Client: The target is a KTSC domain-containing protein from an unclassified Acidovorax, possibly just one domain of it: MPNAEKQTPPIPLVAVESNQIKAIGHDPDREVLVVQFTNGAAVYHYSGVTKELHQALMAAESKGIFFARHIRGLECQKFEATPQVQHLPPDDTEGGAL

The starting design is a 93-residue minibinder: SLARLREEAQDIVYEMDFAAMALGHQVEDAQSLQNVRNIRRNLRESKAKIQRNFGDPRYARFLRPARRRKDRAIREIDRLIDEAERRIEAMEQ

The predicted pose of the binder on its target:
């Protein structure tokens, strides 16, 4: 298994309404934002995203504009589409049957 | 009001920068013909939107300072369209 790295810890992704962003996730303990863009499976990890900054992004009227203002310049790592991810609306937490 | 138009123009510039960056990632990441075709369509639509916004006289005075940023974004989008077209041709073999 020489090419198998430790799996990236799964960070749940939540689908969002955006032309360019398919889904967003966040690990508040590591302060990592996970972004999946449309038309691809890769995910991008942005470091230094506090819980407060993530909450502001999710509440923004335009996630793309917010991202360009506050997130784009942060340190970023790209991961290929091997992580296990869920693309579920936030309200499905009451029942995983959605 | 002029204050509202100025804010809208600022958002136009941020949206332009975000679209160019996000579509660049998508061109890099796409692995299927259908995804590259979708990205090419979105690149063309983004270019048209940028040109419409920068040509809109309501915003002209507020967008003039961003003209070099717009030119750079358009050049990058054109490069990405060319790359997407080459990938489509290769995949249609």
């Amino acid at each position: 298994m020489p090419n198998a790295e430790k799996q990236t810890p799964p960070i749940p992704l939540v689908a969002v309404e955006s032309n360019q962003i398919k889904a967003i996730g966040h690990d508040p303990d590591r302060e990592v934002l996970v972004v999946q863009f449309t038309n691809g499976a890769a995910v991008y990890h942005y470091s230094g995203v506090t819980k407060e900054l993530h909450q502001a992004l999710m509440a923004a009227e335009s996630k793309g504009i917010f991202f360009a203002r506050h997130i784009r310049g942060l340190e970023c790592q790209k991961f290929e589409a091997t992580p296990q991810v869920q693309h579920l609306p936030p309200d499905d937490t009451e029942g995983g049957a959605l | 009001s002029l204050a509202r138009l100025r804010e809208e123009a600022q958002d136009i510039v941020y949206e332009m920068d975000f679209a160019a960056m996000a579509l660049g990632h998508q061109v890099e990441d796409a692995q299927s013909l259908q995804n590259v075709r979708n990205i090419r369509r979105n690149l063309r639509e983004s270019k048209a939107k940028i040109q419409r916004n920068f040509g809109d006289p309501r915003y002209a005075r507020f967008l003039r300072p961003a003209r070099r940023r717009k030119d750079r974004a358009i050049r990058e989008i054109d490069r990405l369209i060319d790359e997407a077209e080459r990938r489509i041709e290769a995949m249609e073999q």

Where do they meet?

Consultant: The structures and binding effects here are all computed, not observed. The binder's first helix lies across a target surface with F37, Y44 and K78 on strands, I65, F67, A68 and R69 on a helix, and Q20, I21, T38, N39 and R72 in loops. The binder's second helix touches target N39.

Client: Each mutant alters the binder and is compared with the parent, the best design so far. Do D17→Y, L23→T and H25→Y make the association less stable?

Consultant: Yes, it is predicted to be far less stable, with no reliable placement on the target. In the parent's first helix, D17 grazes target R72, L23 rests on target Q20, and H25 lies against target F37 and Y44. Threonine, branched close to the backbone, suits helices less well than leucine, but any of the mutations could be responsible.

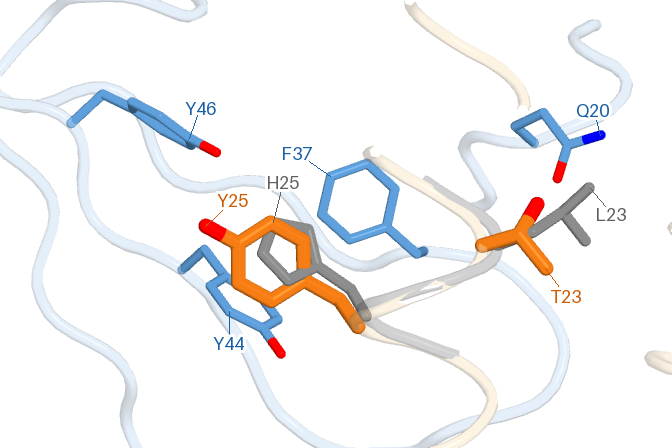
H25→Y and L23→T laid onto the parent's pose near target Q20, F37 and Y44, with old side chains gray, new ones orange and target residues blue. Throughout, dashed lines are the polar contacts of just the one model drawn; some don't hold up in repeat predictions, and the text doesn't count them.

Client: Gain, loss or no change from H25→Y, N42→S and S46→Q?

Consultant: No predicted change, so the parent stays. Y25 keeps histidine's contacts with target F37 and Y44, ring replacing ring. The second-helix mutations give up only faint touches on target N39 and Q20. Since Y25 is tolerated here, suspicion for the previous loss shifts toward D17→Y or L23→T.

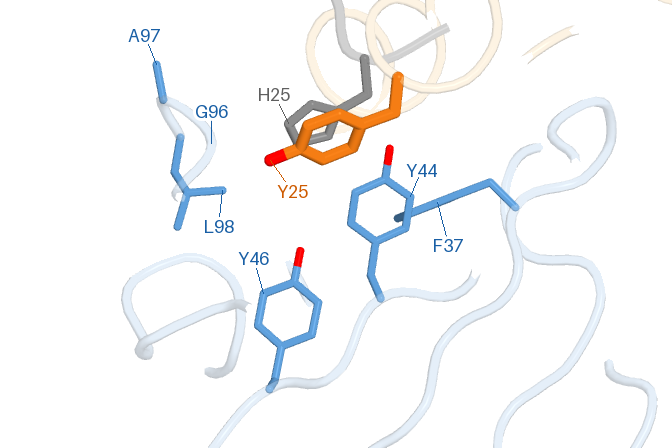
H25→Y beside target F37, Y44 and Y46.

Client: What do Y14→F, L23→Q and E28→K do to the strength of the complex?

Consultant: They weaken it greatly in the prediction, leaving no trustworthy binding geometry. Y14, which lies on target A68 and R69, loses its hydroxyl, and L23 turns polar. E28 forms a salt bridge with target K78, so lysine there could replace attraction with repulsion.

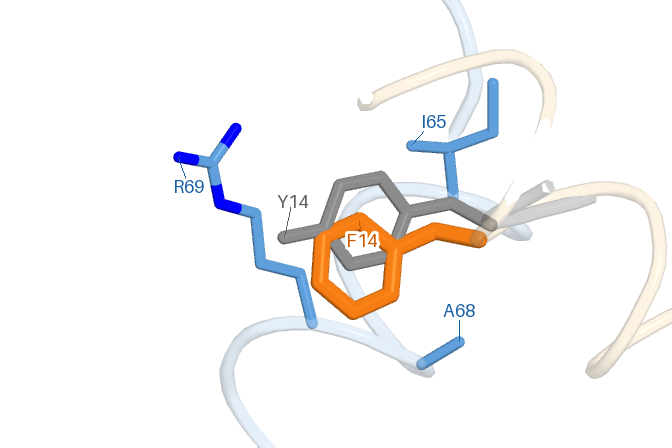
Y14→F beside target I65, A68 and R69.

Client: Would F18→V, L23→E and E28→D make the binder better?

Consultant: Probably not; it looks far worse, and the model cannot settle on a complex. F18 nestles among target Q20, I21, F37, G64 and F67, a largely nonpolar pocket that valine would probably underfill. Meanwhile position 23 gains a charge, and D28 has less reach toward target K78.

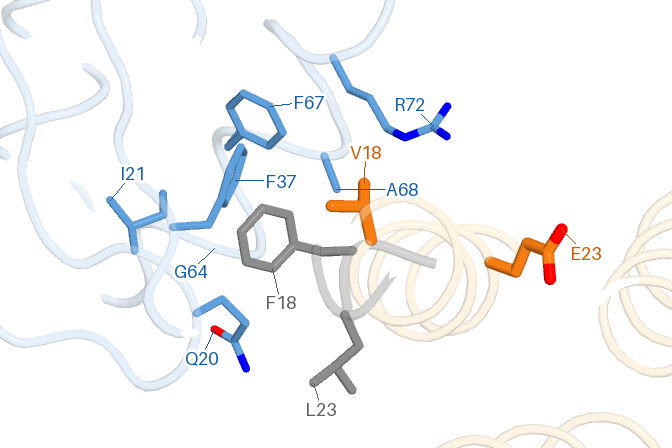
F18→V and L23→E near target Q20, I21, F37 and F67.

Client: Is binding preserved with D17→E, A22→L and N38→A?

Consultant: No, predicted binding is reduced. The longer E17 gains a salt bridge with target R72, but A38 loses the hydrogen bond to target N39. L22 meets target Q20 and F37 as alanine does, yet binder F18, M21 and L23 lose touch with target I21, F67 and Q20, respectively. The extra bulk may be nudging the helix out of position.

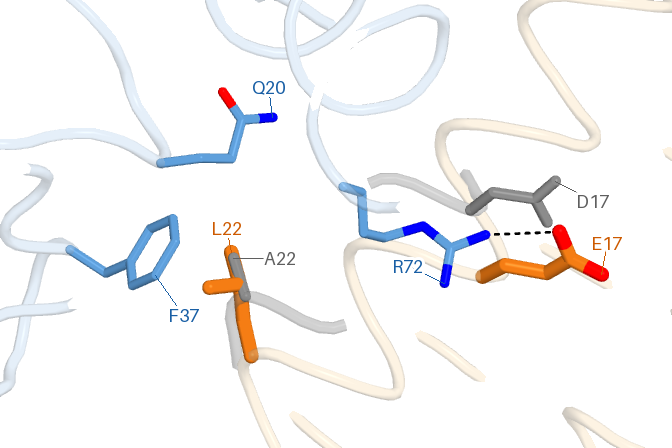
A22→L and D17→E near target Q20, F37 and R72.

Client: I need a binder at least as good as the parent. Does Y14→D with A20→V and A66→K clear that bar?

Consultant: Yes, it is predicted to surpass it, and becomes the parent. Where tyrosine lies against target A68 and R69, D14 touches target I65 and forms a salt bridge with R69. Binder D17 also pairs with target R72, although the binder's own R69 now approaches that like charge. V20 and K66 make no lasting target contact. Matching acids to the target's arginines is the likeliest explanation, though indirect help from the other mutations is possible.

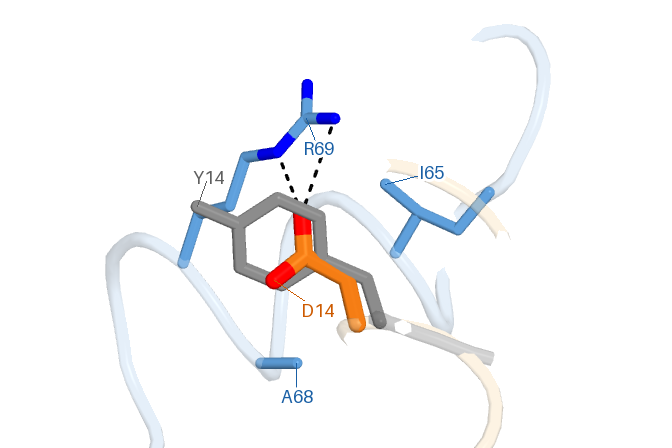
Y14→D beside target I65, A68 and R69.

Client: Do D11→E, A30→S and I39→F make the association less stable?

Consultant: Yes, much less stable by prediction. E11 still touches target I65 but loses the salt bridge to target R69. F39 keeps isoleucine's contact with target N39, while S30, in a loop, drops a faint one. Binder Q26 also loses hydrogen bonds to target Q20 and T38, and L23 leaves Q20, so the trouble may be a shifted fit.

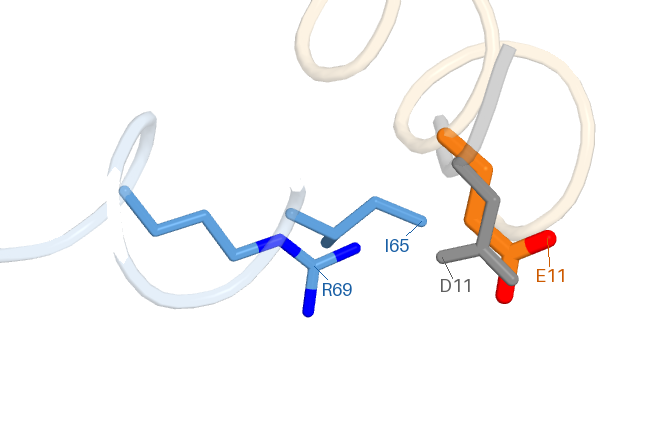
D11→E beside target I65 and R69.

Client: Gain, loss or no change from E15→D, M21→I and Q26→S?

Consultant: A large predicted loss. D15 sits closer against target I65, but I21 keeps target R72 while losing methionine's hold on F37 and F67. Q26 hydrogen-bonds to target Q20, T38 and N39, whereas serine reaches only the T38 backbone. Both positions seem to need their reach.

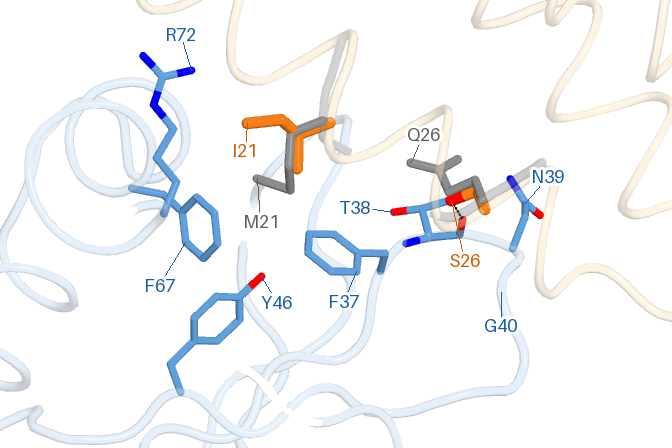
Q26→S and M21→I near target F37, T38, N39, F67 and R72.

Client: What do D14→E, H25→K and N35→A do to the strength of the complex?

Consultant: Nothing notable is predicted, and the parent stays. E14 leaves target I65 but retains the salt bridge to target R69. K25 lies along target F37 and Y44, so a ring seems optional there. A35 only brushes target N39. Binder Q26 and D29 gain contacts with the target's N39–G40 loop, perhaps offsetting the loss of D17's salt bridge and some M21 packing.

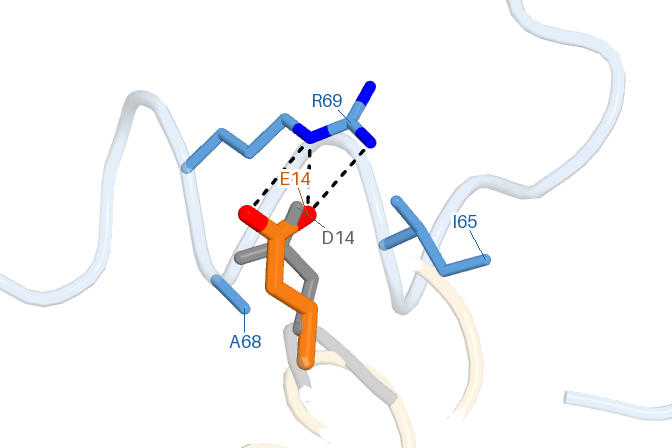
D14→E beside target I65, A68 and R69.

Client: Would D17→E, F18→Y and Q26→N make the binder better?

Consultant: Probably not; it looks much worse, with no credible predicted arrangement. The changes are chemically modest: E17 lengthens the acid facing target R72, Y18 adds a hydroxyl, and N26 shortens the amide. That hydroxyl may lack room in the pocket, or asparagine may fall short of glutamine's partners.

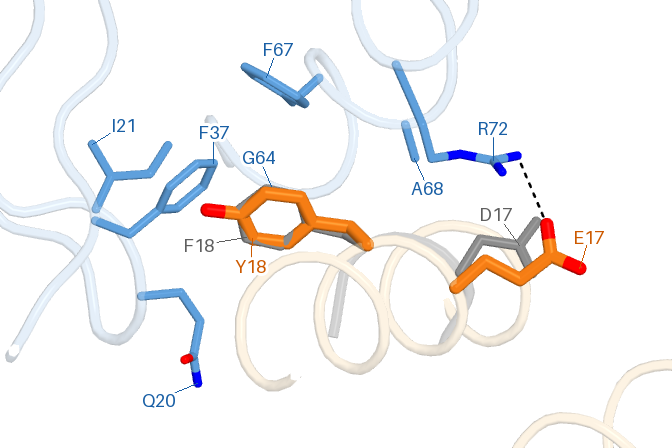
F18→Y and D17→E near target I21, F37, F67 and R72.

Client: Is binding preserved with D14→Q, F18→W and N38→W?

Consultant: No, it is expected to fall sharply, and the binder's position becomes uncertain. Q14 removes the charge paired with target R69, W38 replaces a hydrogen-bonding partner of target N39, and W18 may overfill the pocket. Their effects cannot be separated.

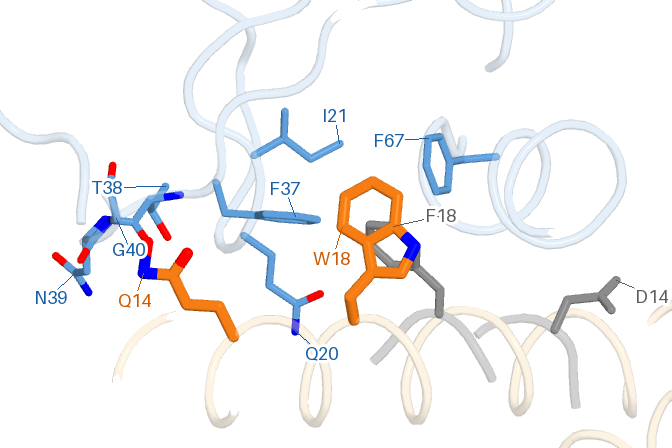
F18→W and D14→Q, with target Q20, I21, F37 and F67.

Client: I still need to match the parent. Does F18→M with H25→V and D29→Y clear that bar?

Consultant: No, it falls far short in the model, without a convincing docked position. Methionine is nonpolar but lacks F18's flat ring, and valine may not reach target F37 and Y44. D29 hydrogen-bonds to Y44 and pairs with target K78, a salt bridge tyrosine cannot make.

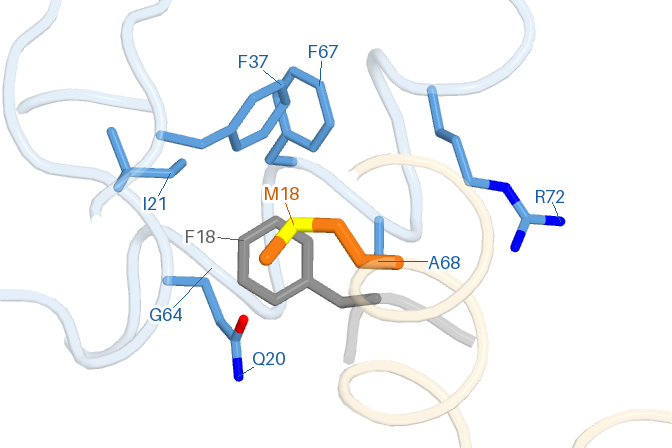
F18→M among target Q20, I21, F37, G64 and F67.

Client: Do M21→F, A22→I and A30→S make the association less stable?

Consultant: Yes, far less, by a prediction that yields no dependable complex. Flexible M21 fits against target F37, F67 and R72, and small A22 against target Q20 and F37. Enlarging both neighbors could crowd F37. S30 alters only a marginal contact with target N39.

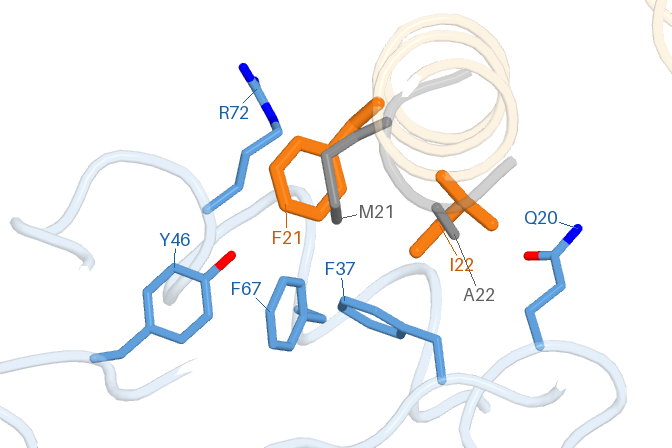
M21→F and A22→I near target Q20, F37, F67 and R72.

Client: Gain, loss or no change from E15→K, F18→N and E28→Y?

Consultant: A heavy computed loss, with the binding mode unresolved. N18 offers a small polar group to a largely nonpolar pocket, and Y28 removes an acid facing target K78. K15 reverses the charge of a residue that only skims target I65.

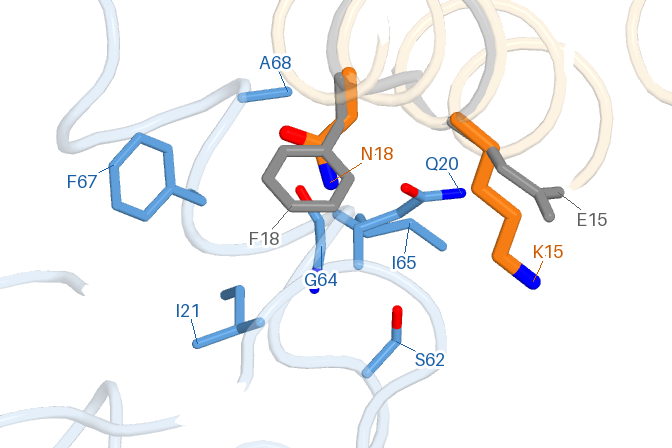
F18→N and E15→K laid onto the parent's pose near target I21, I65 and F67.

Client: What do D11→N, Q31→E and R87→Q do to the strength of the complex?

Consultant: They are predicted to strengthen it, and this mutant becomes the parent. N11 keeps target I65 and trades the salt bridge with target R69 for a hydrogen bond, so that charge seems dispensable while D14 pairs with R69. E31, in a loop, newly touches target A41, though it sits near the like-charged target E80. Q87, in the fourth helix, stays off the target. Binder Q26 shifts from target T38 toward N39. These mixed changes don't clearly explain the gain.

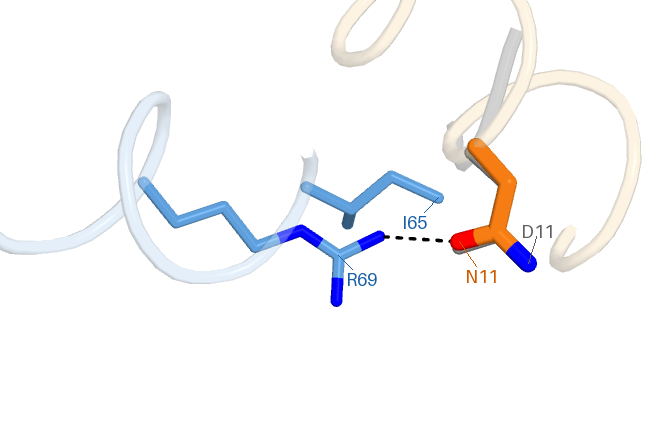
D11→N beside target I65 and R69.

Client: Would F18→T, L23→I and H25→W make the binder better?

Consultant: Probably not; it looks far worse, and no modelled placement is persuasive. Threonine removes the ring from the pocket, and both it and I23, facing target Q20, branch near the helix backbone. W25 brings extra bulk where histidine now hydrogen-bonds to target Y44.

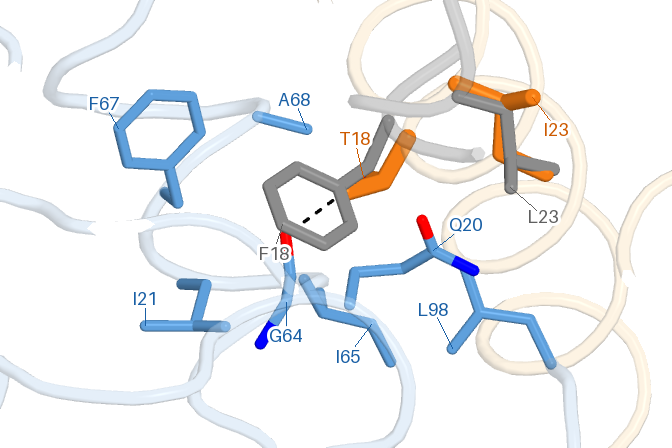
F18→T and L23→I near target Q20, I21, G64 and F67.

Client: Is binding preserved with H25→R, Q26→D and I39→E?

Consultant: No, predicted binding drops steeply, and the complex is poorly defined. D26 is shorter than glutamine and cannot donate hydrogen bonds to the target's Q20 and N39. E39 puts a charge where isoleucine leans on N39. Lysine is tolerated at binder position 25, so R25 seems the weaker suspect.

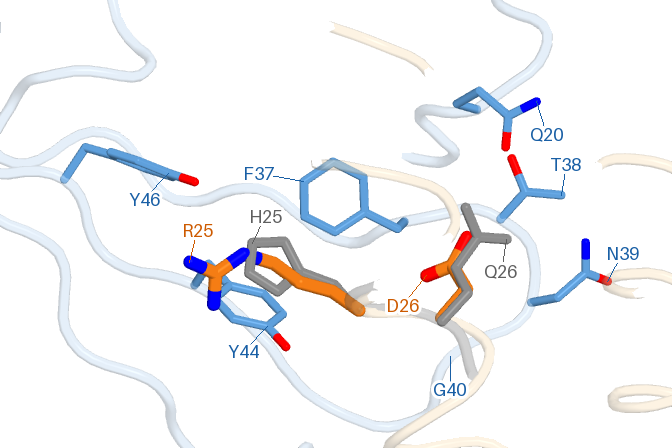
Q26→D and H25→R laid onto the parent's pose near target Q20, F37, N39 and Y44.

Client: Which design comes out best?

Consultant: The one carrying D11→N, Y14→D, A20→V, Q31→E, A66→K and R87→Q. It is predicted to bind far better than the start, with a confidently modelled interface: SLARLREEAQNIVDEMDFAVMALGHQVEDAESLQNVRNIRRNLRESKAKIQRNFGDPRYARFLRPKRRRKDRAIREIDRLIDEAERQIEAMEQ

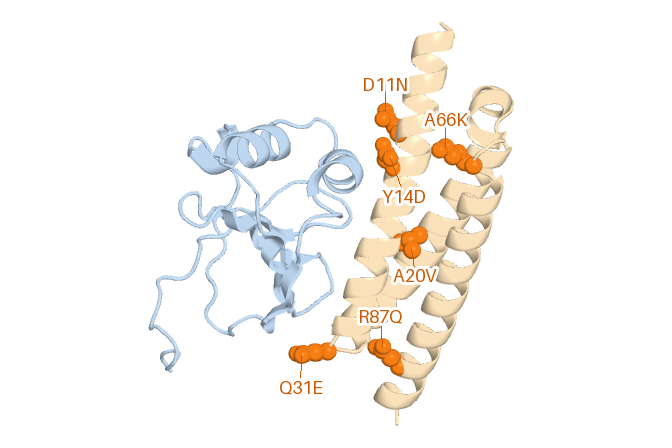
The whole final complex, with the target pale blue, the binder pale orange and side chains that differ from the start as orange spheres.

Client: What does this target want from a binder?

Consultant: The predictions favor a helix with a close-fitting nonpolar center: F18 in the pocket by target I21, F37 and F67, flexible M21 and small A22 beside it, and L23 on target Q20. Q26 supplies a long amide for target Q20 and N39, and binder N38 also hydrogen-bonds to N39. Position 25 is more forgiving, accepting histidine, tyrosine or lysine against target F37 and Y44.

Around that center they favor acids facing the target's bases: aspartate or glutamate at 14 for R69, D17 for R72, and E28 and D29 for K78. Neutral asparagine serves at 11.

They argue against replacing F18 or L23, enlarging A22, shortening Q26 or removing the acids facing target K78. Every mutant doing so scores worse, though each carries other mutations too, so these cautions rest on patterns rather than isolated tests.